Interviewer: The target is bifunctional 4-hydroxy-2-oxoglutarate aldolase/2-dehydro-3-deoxy-phosphogluconate aldolase, from the Terrabacteria group: MSMDYFVEDVKKHRVVMIYRGLGPEECLAFTEVLKETGIRYFEVTLNTPGAMESIKLMKDRFGSEVSVGAGTVLTAEQVKEVADAGGAYIISPNMNEDVIKTTKQLGLYSIPGAFTPTEIVRACEVGADMVKVFPINVVGAEYIRQLRGPLEDIPFMATGGVKLDMVEGLFKAGTDAIGLGVHLLGKEWVETKNWDELQASAKRFLRAAGYTEGGLAL

The starting design is a 63-residue minibinder: SLRERLAELERLREQFEARGGRYAPPVAYLEELEAIAREVLAEVGDDDERALEVFRERIRRRR

Co-folded model of the target and the binder:
């Protein structure tokens, strides 16, 4: 599958849901609930205990129904572990050339973190499929708008503290997707596993992102 | 520990059972994992690293 197909599908789905601090059983349960809202892309952070097992269980349970990758990937060895677990994409907080190159050598998709134009352009030169612009909450949507002047064609995933009231502005400014921490759906609802409220919250984020499938906006 | 993970599986299964019919496939999947966990705990007699390793291996081989 070409890089354009992956990136286009991520843009279509708008949201990459980030599981930070959820164990394997929680990752399964949250995905059962959240996939019904239209969220297709999930990231399991590697600094979470049990992350590789979570990736493997999600791949086993959901197959192609969702797509799962890893976040907080800092080394080429971790890329190899994610590939073995069945992860499809590699997301990082930083721009590391060995991580990007190893990701592409293994046939996975690369979404490295970057903040400055130099880092963004270098990530693309090395092979990145999309760039995670991180941390976006520090600077807001105007930063994306300014980047879009000289960097018109690079796919962006705005990530870092993305609250509901930021989402529309980020997409209007030119982000192609957002990385969304699961706790931003509602910390209390995550902690109590209030599935109905979690679904309602995810739908509000998707609506703010302009997500439509078959013309359904909610 | 594997015992702790089994307890979490049981809690999640009960929540999904309470939500009814559309969650029957998730319930069935969780029951399968619970059964594997119980088999491993009975066979290994230990809920530390060995039990978790055997559990992970058995899940992998079921496909």
């Amino acid at each position: 599958m070409s890089m354009d197909y992956f990136v286009e599908d991520v843009k279509k789905h708008r949201v990459v849901m980030i599981y930070r601090g959820l164990g394997p059983e929680e990752c399964l349960a949250f995905t059962e609930v959240l996939k019904e809202t239209g969220i297709r892309y999930f990231e399991v952070t590697l600094n979470t205990p049990g992350a590789m097992e979570s990736i493997k269980l999600m791949k086993d349970r959901f197959g192609s129904e969702v797509s799962v990758g890893a976040g907080t990937v800092l080394t080429a060895e971790q890329v190899k572990e994610v590939a073995d677990a069945g992860g499809a994409y590699i997301i990082s907080p930083n721009m590391n050339e060995d991580v990007i190159k190893t990701t592409k050598q293994l046939g996975l998709y690369s979404i490295p973190g970057a903040f400055t134009p130099t880092e963004i352009v270098r990530a693309c030169e090395v092979g990145a499929d999309m760039v995670k612009v991180f941390p976006i909450n520090v600077v807001g949507a105007e930063y994306i708008r300014q980047l879009r002047g000289p960097l018109e064609d690079i796919p962006f995933m705005a990530t870092g503290g993305v609250k509901l009231d930021m989402v529309e502005g980020l997409f209007k400014a030119g982000t192609d997707a957002i990385g969304l921490g699961v706790h931003l759906l509602g910390k209390e609802w995550v902690e109590t596993k209030n599935w109905d409220e979690l679904q309602a919250s995810a739908k509000r984020f998707l609506r703010a992102a302009g997500y439509t499938e078959g013309g359904l906006a909610l | 520990s594997l015992r702790e993970r089994l307890a979490e599986l049981e809690r999640l299964r009960e929540q999904f059972e309470a939500r009814g019919g559309r969650y029957a496939p998730p319930v069935a999947y969780l029951e399968e994992l619970e059964a594997i966990a119980r088999e491993v705990l009975a066979e290994v007699g230990d809920d530390d690293e060995r039990a978790l390793e055997v559990f992970r291996e058995r899940i992998r081989r079921r496909r």

How does it sit?

Designer: The structures, and every verdict on binding, come from computation rather than measurement. The binder's first helix runs across target Glu25, Ala29 and Trp195. Its second meets target Leu28, Glu32 and Arg61, and its third lies along target Glu53, Lys56 and Leu57.

Interviewer: What does Leu9→Asn do in the first helix?

Designer: Predicted affinity is far lower. Leu9 rests against target Glu25, whereas the asparagine candidate cannot be placed reliably. A nonpolar side chain probably supports packing here.

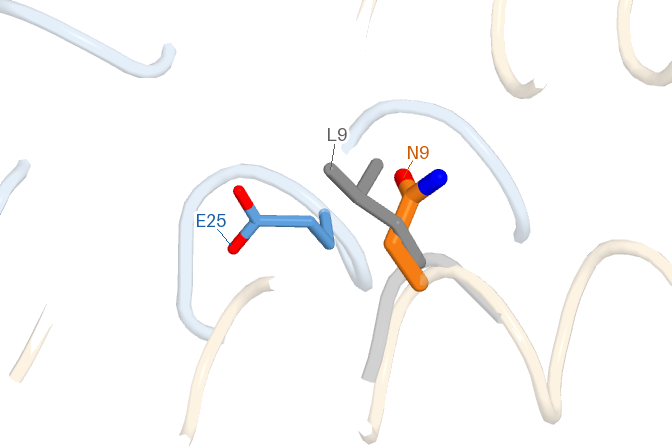
Leu9→Asn is overlaid on the earlier pose near target Glu25, with the old side chain gray, the new orange and target residues blue. These views use one predicted model apiece and draw its polar contacts as dashes; the text counts only contacts that most of the models share.

Interviewer: And Glu8→Thr with Pro25→Glu?

Designer: The pair is predicted to bind better and becomes the current lead. Threonine gives up a salt bridge to target Lys193 but removes a negative charge near target Glu26, possibly easing repulsion. Binder position 25, in the second helix, only grazes target Arg61 either way. Neither mutation can be credited alone.

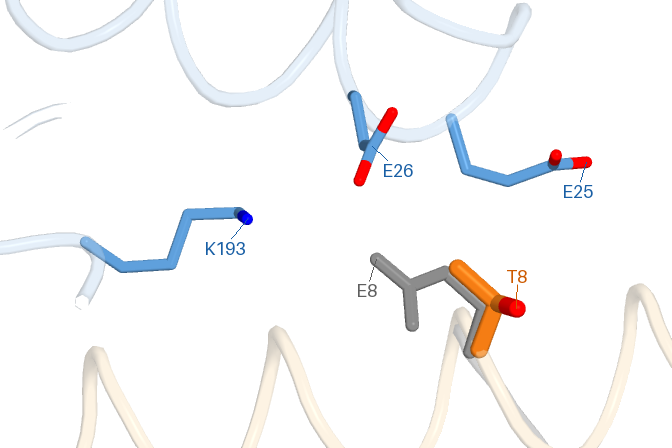
Glu8→Thr is shown with target Glu25, Glu26 and Lys193.

Interviewer: What about Leu9→Asp with Tyr29→Phe?

Designer: That candidate is far inferior by the score. In the current lead, Leu9 meets target Glu25 and Tyr29 meets target Arg61; now no dependable arrangement emerges. Another polar residue at position 9 is a plausible cause, though losing the tyrosine hydroxyl may contribute.

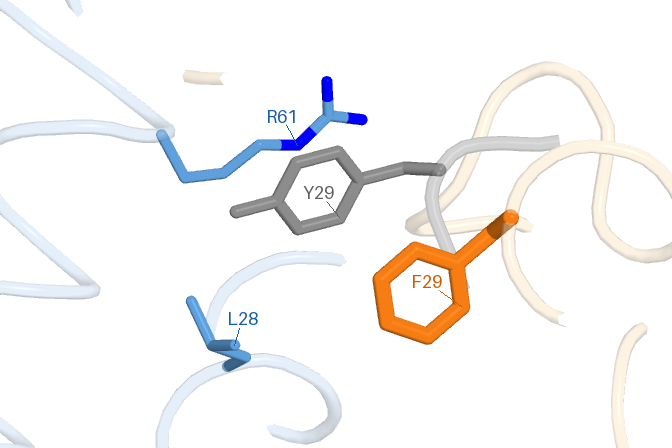
Tyr29→Phe is overlaid on the earlier pose beside target Leu28 and Arg61.

Interviewer: How does Pro26→Ser fare in the second helix?

Designer: It is predicted to stabilize the complex and is kept. Serine preserves proline's contact with target Glu32 and adds hydrogen bonds to that residue and target Arg61. A small polar group seems to suit these charged neighbours.

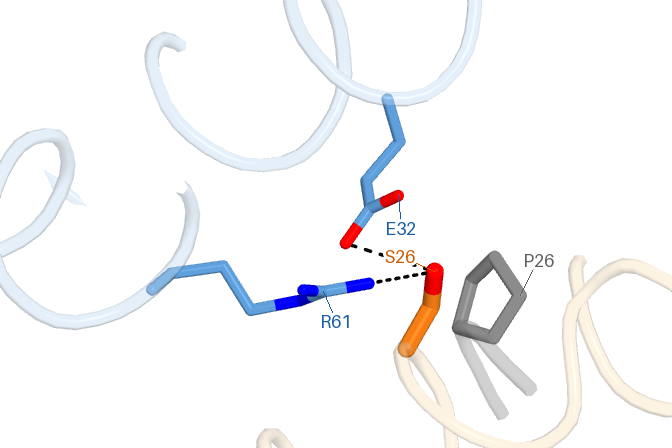
Pro26→Ser appears with target Glu32 and Arg61.

Interviewer: Back in the first helix, Phe16→Ile?

Designer: Predicted affinity is lower. The ring spans target Ala29, Glu32, Val33 and Trp195, while isoleucine reaches only Ala29. Being hydrophobic is apparently insufficient without that reach.

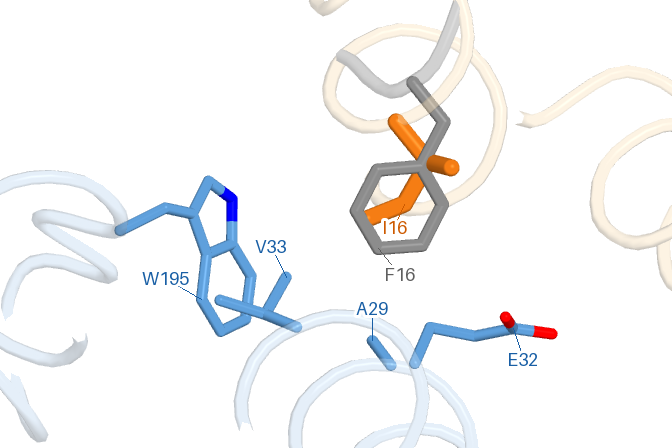
Phe16→Ile is shown against target Ala29, Glu32, Val33 and Trp195.

Interviewer: And Phe16→Thr?

Designer: It is predicted to bind far worse. Threonine hydrogen-bonds to target Trp195, but the ring's packing disappears, the binder shifts, and salt bridges to target Asp196 and Glu36 break. This suggests that Phe16 seats the surrounding interface.

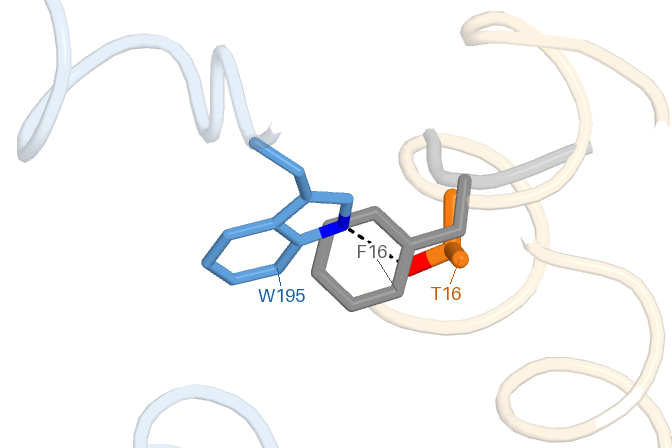
Phe16→Thr appears near target Trp195, with the old binder overlaid on the new pose.

Interviewer: What happens with Gln15→Asn and Glu25→Asp on the binder?

Designer: Together they are predicted to destabilize the complex. Asn15 retains the hydrogen bond to target Trp195, and Asp25 still just brushes target Arg61. Nearby, binder Arg22 and Tyr23 find new partners but lose their polar links to target Glu36. That rearrangement may be the cost, and either shortening could cause it.

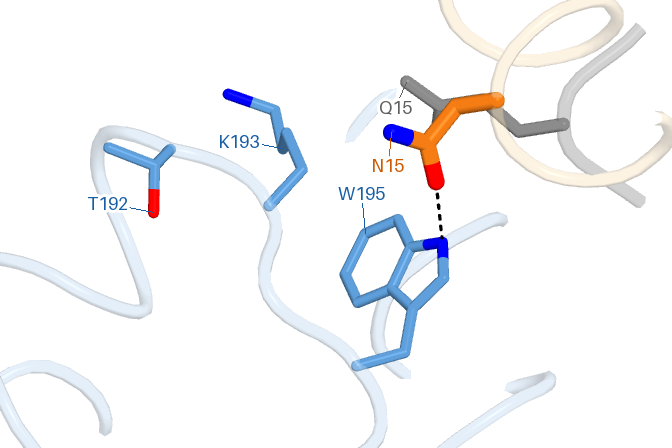
Gln15→Asn is drawn with target Thr192, Lys193 and Trp195.

Interviewer: In the third helix, Arg60→Met?

Designer: Predicted affinity is higher, making this the current lead. Arginine holds a positive charge close to target Lys56. Neutral, flexible methionine instead nestles among target Met52, Glu53, Lys56 and Ala85, probably replacing repulsion with packing. Binder Tyr29 also gains contact with target Leu57, although Phe16 loses touch with target Trp195.

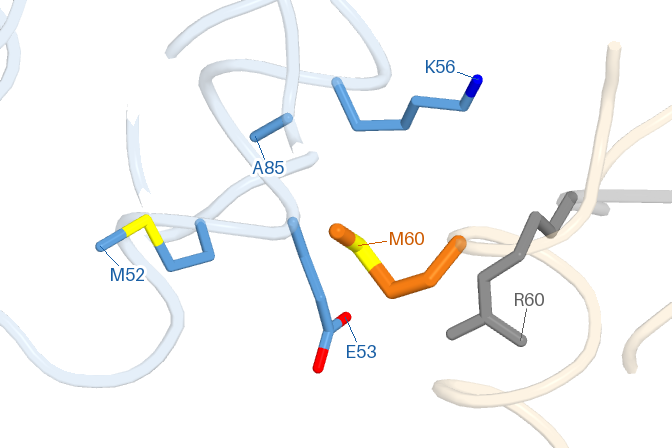
Arg60→Met is shown among target Met52, Glu53, Lys56 and Ala85.

Interviewer: What about Phe55→Tyr in the same helix?

Designer: Predicted binding is essentially unchanged, so phenylalanine stays. It only skims target Glu25, and tyrosine skims target Glu25 and Glu53. The added hydroxyl appears to offer little.

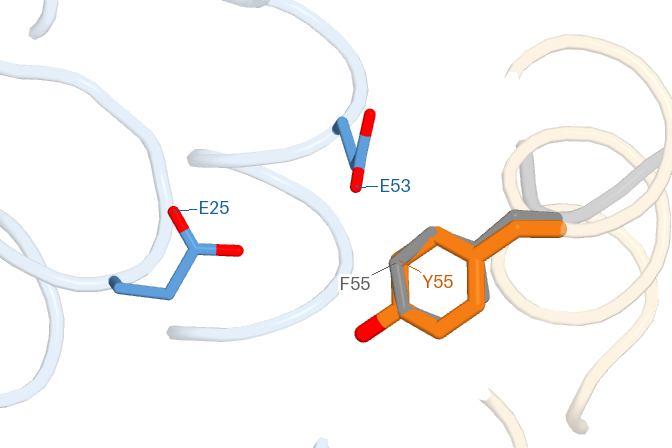
Phe55→Tyr appears beside target Glu25 and Glu53.

Interviewer: And Leu33→Tyr in the second helix?

Designer: This candidate is inferior by the score. Tyrosine keeps leucine's contact with target Leu57, reaches target Leu28 and hydrogen-bonds to target Glu25. Those added contacts do not explain the decline.

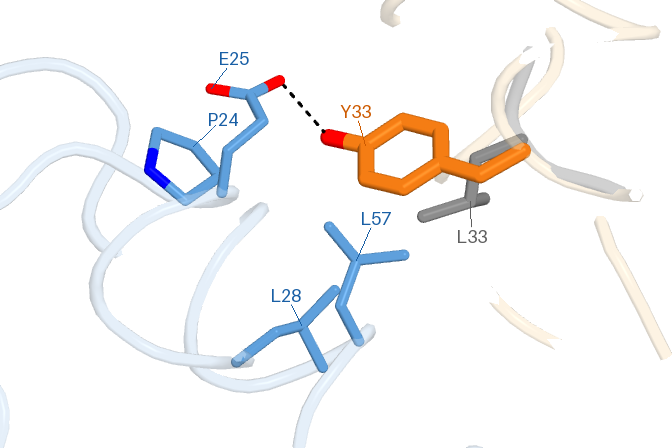
Leu33→Tyr is drawn with target Pro24, Glu25, Leu28 and Leu57.

Interviewer: How does Phe55→Glu compare?

Designer: It is predicted to bind worse. A ring with little target contact becomes a negative charge near target Glu53. Since neutral tyrosine is tolerated, repulsion is a likely reason.

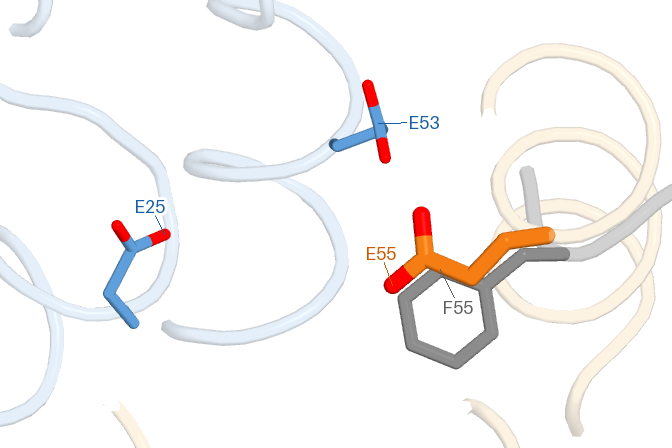
Phe55→Glu is shown near target Glu25 and Glu53.

Interviewer: What does Leu12→Ile do in the first helix?

Designer: The two are about level by the score, and leucine stays. Isoleucine keeps the contacts with target Glu25 and Ala29 but loses target Lys193, while binder Phe16 regains target Trp195. Either aliphatic shape seems to fit.

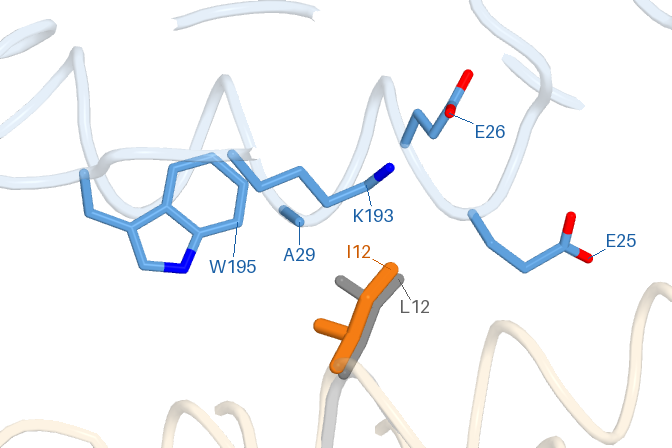
Leu12→Ile appears with target Glu25, Ala29, Lys193 and Trp195.

Interviewer: Further along, Gln15→Arg with Arg19→Lys?

Designer: Predicted affinity is lower for the pair. Position 15 trades its hydrogen bond to target Trp195 for bonds to the backbone of target Thr192 and Lys193. Lys19 keeps the salt bridge to target Asp196 but lacks arginine's packing against the tryptophan. Both mutations give up contact with that ring, which may be the cause, but their effects are not separable.

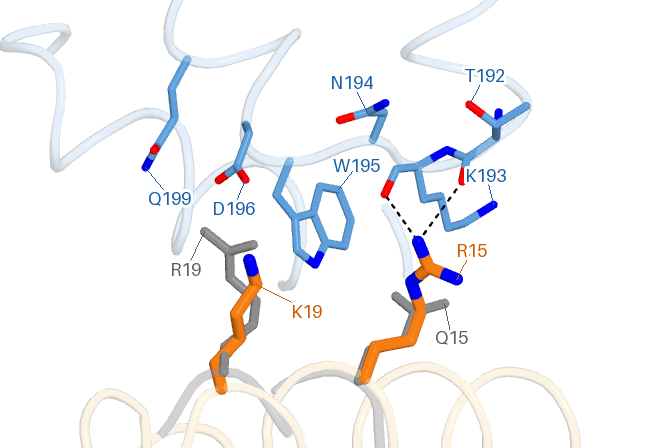
Gln15→Arg and Arg19→Lys are shown with target Thr192, Lys193, Trp195 and Asp196.

Interviewer: And Arg5→Glu, near that helix's beginning?

Designer: It is predicted to destabilize the complex severely. Arg5 forms salt bridges with target Glu25 and Glu53, and with glutamate the binder has no convincing placement. Reversing the charge presumably turns attraction into repulsion.

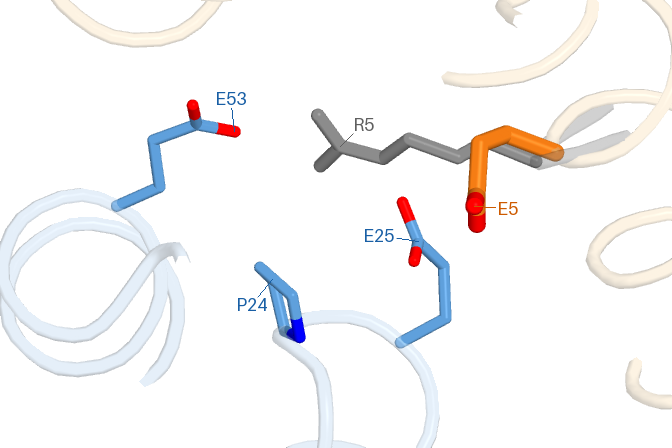
Arg5→Glu is overlaid on the earlier pose near target Pro24, Glu25 and Glu53.

Interviewer: What about Arg62→Asn in the binder's tail?

Designer: Predicted affinity hardly moves, so arginine remains. It makes a backbone hydrogen bond with target Lys56 and a salt bridge to target Asp60. Asparagine hydrogen-bonds only to that lysine, suggesting the bridge is dispensable.

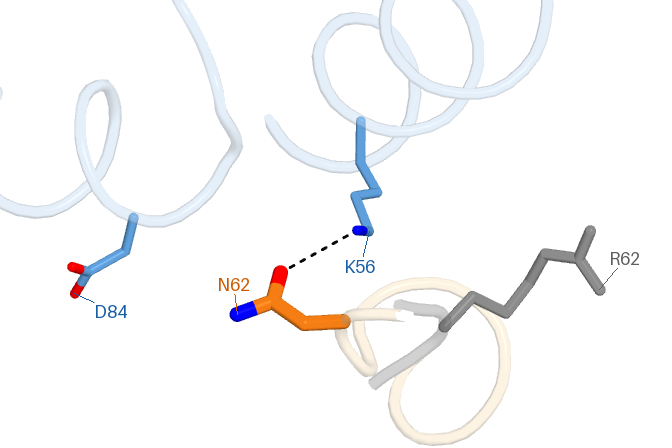
Arg62→Asn appears with target Lys56 and Asp84, with the old binder overlaid on the new pose.

Interviewer: How does Ser26→Trp fare?

Designer: It is predicted to bind far worse. Serine sits against target Glu32 in the current lead, while tryptophan yields no trustworthy pose. Proline and serine both fit, so the large ring probably lacks room.

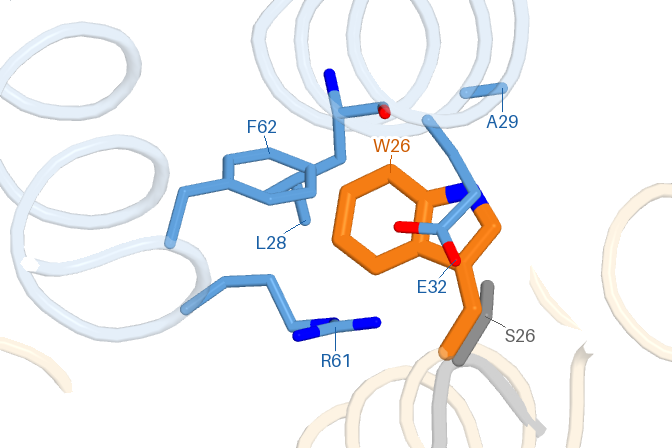
Ser26→Trp is overlaid on the earlier pose among target Leu28, Ala29, Glu32, Arg61 and Phe62.

Interviewer: Which design comes out best overall?

Designer: The one carrying Glu8→Thr, Pro25→Glu, Pro26→Ser and Arg60→Met, which is far superior to the start by the score: SLRERLATLERLREQFEARGGRYAESVAYLEELEAIAREVLAEVGDDDERALEVFRERIMRRR

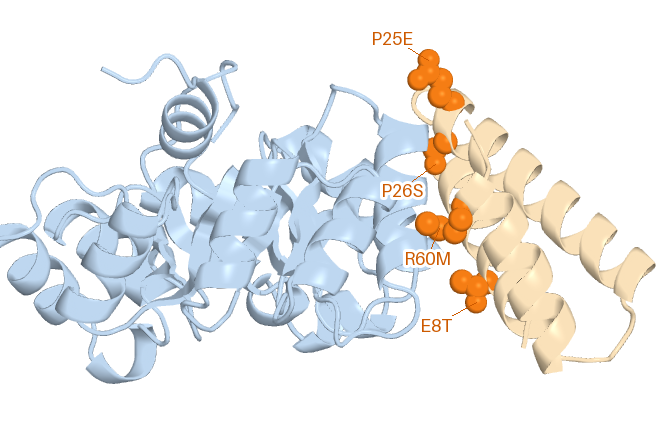
The final complex shows the target in pale blue and the binder in pale orange, with side chains that differ from the start as orange spheres.

Interviewer: So what does this target want from a binder?

Designer: On the first helix, the predictions favor a positive residue at position 5 facing target Glu25 and Glu53, leucine at 9, an aliphatic residue at 12, and phenylalanine at 16 over target Ala29, Glu32 and Val33. They also favor keeping binder Gln15 and Arg19 together beside target Trp195.

Elsewhere on the binder, they prefer small, polar serine at 26, leucine at 33 against target Leu57, and neutral methionine at 60 beside target Met52 and Lys56. Binder Thr8 and Glu25 are supported only as a pair, and positions 55 and 62 allow some variation.

They argue against acids at 5 or 55, polar residues at 9, smaller side chains at 16, and bulky rings at 26 or 33, even where the ring adds contacts.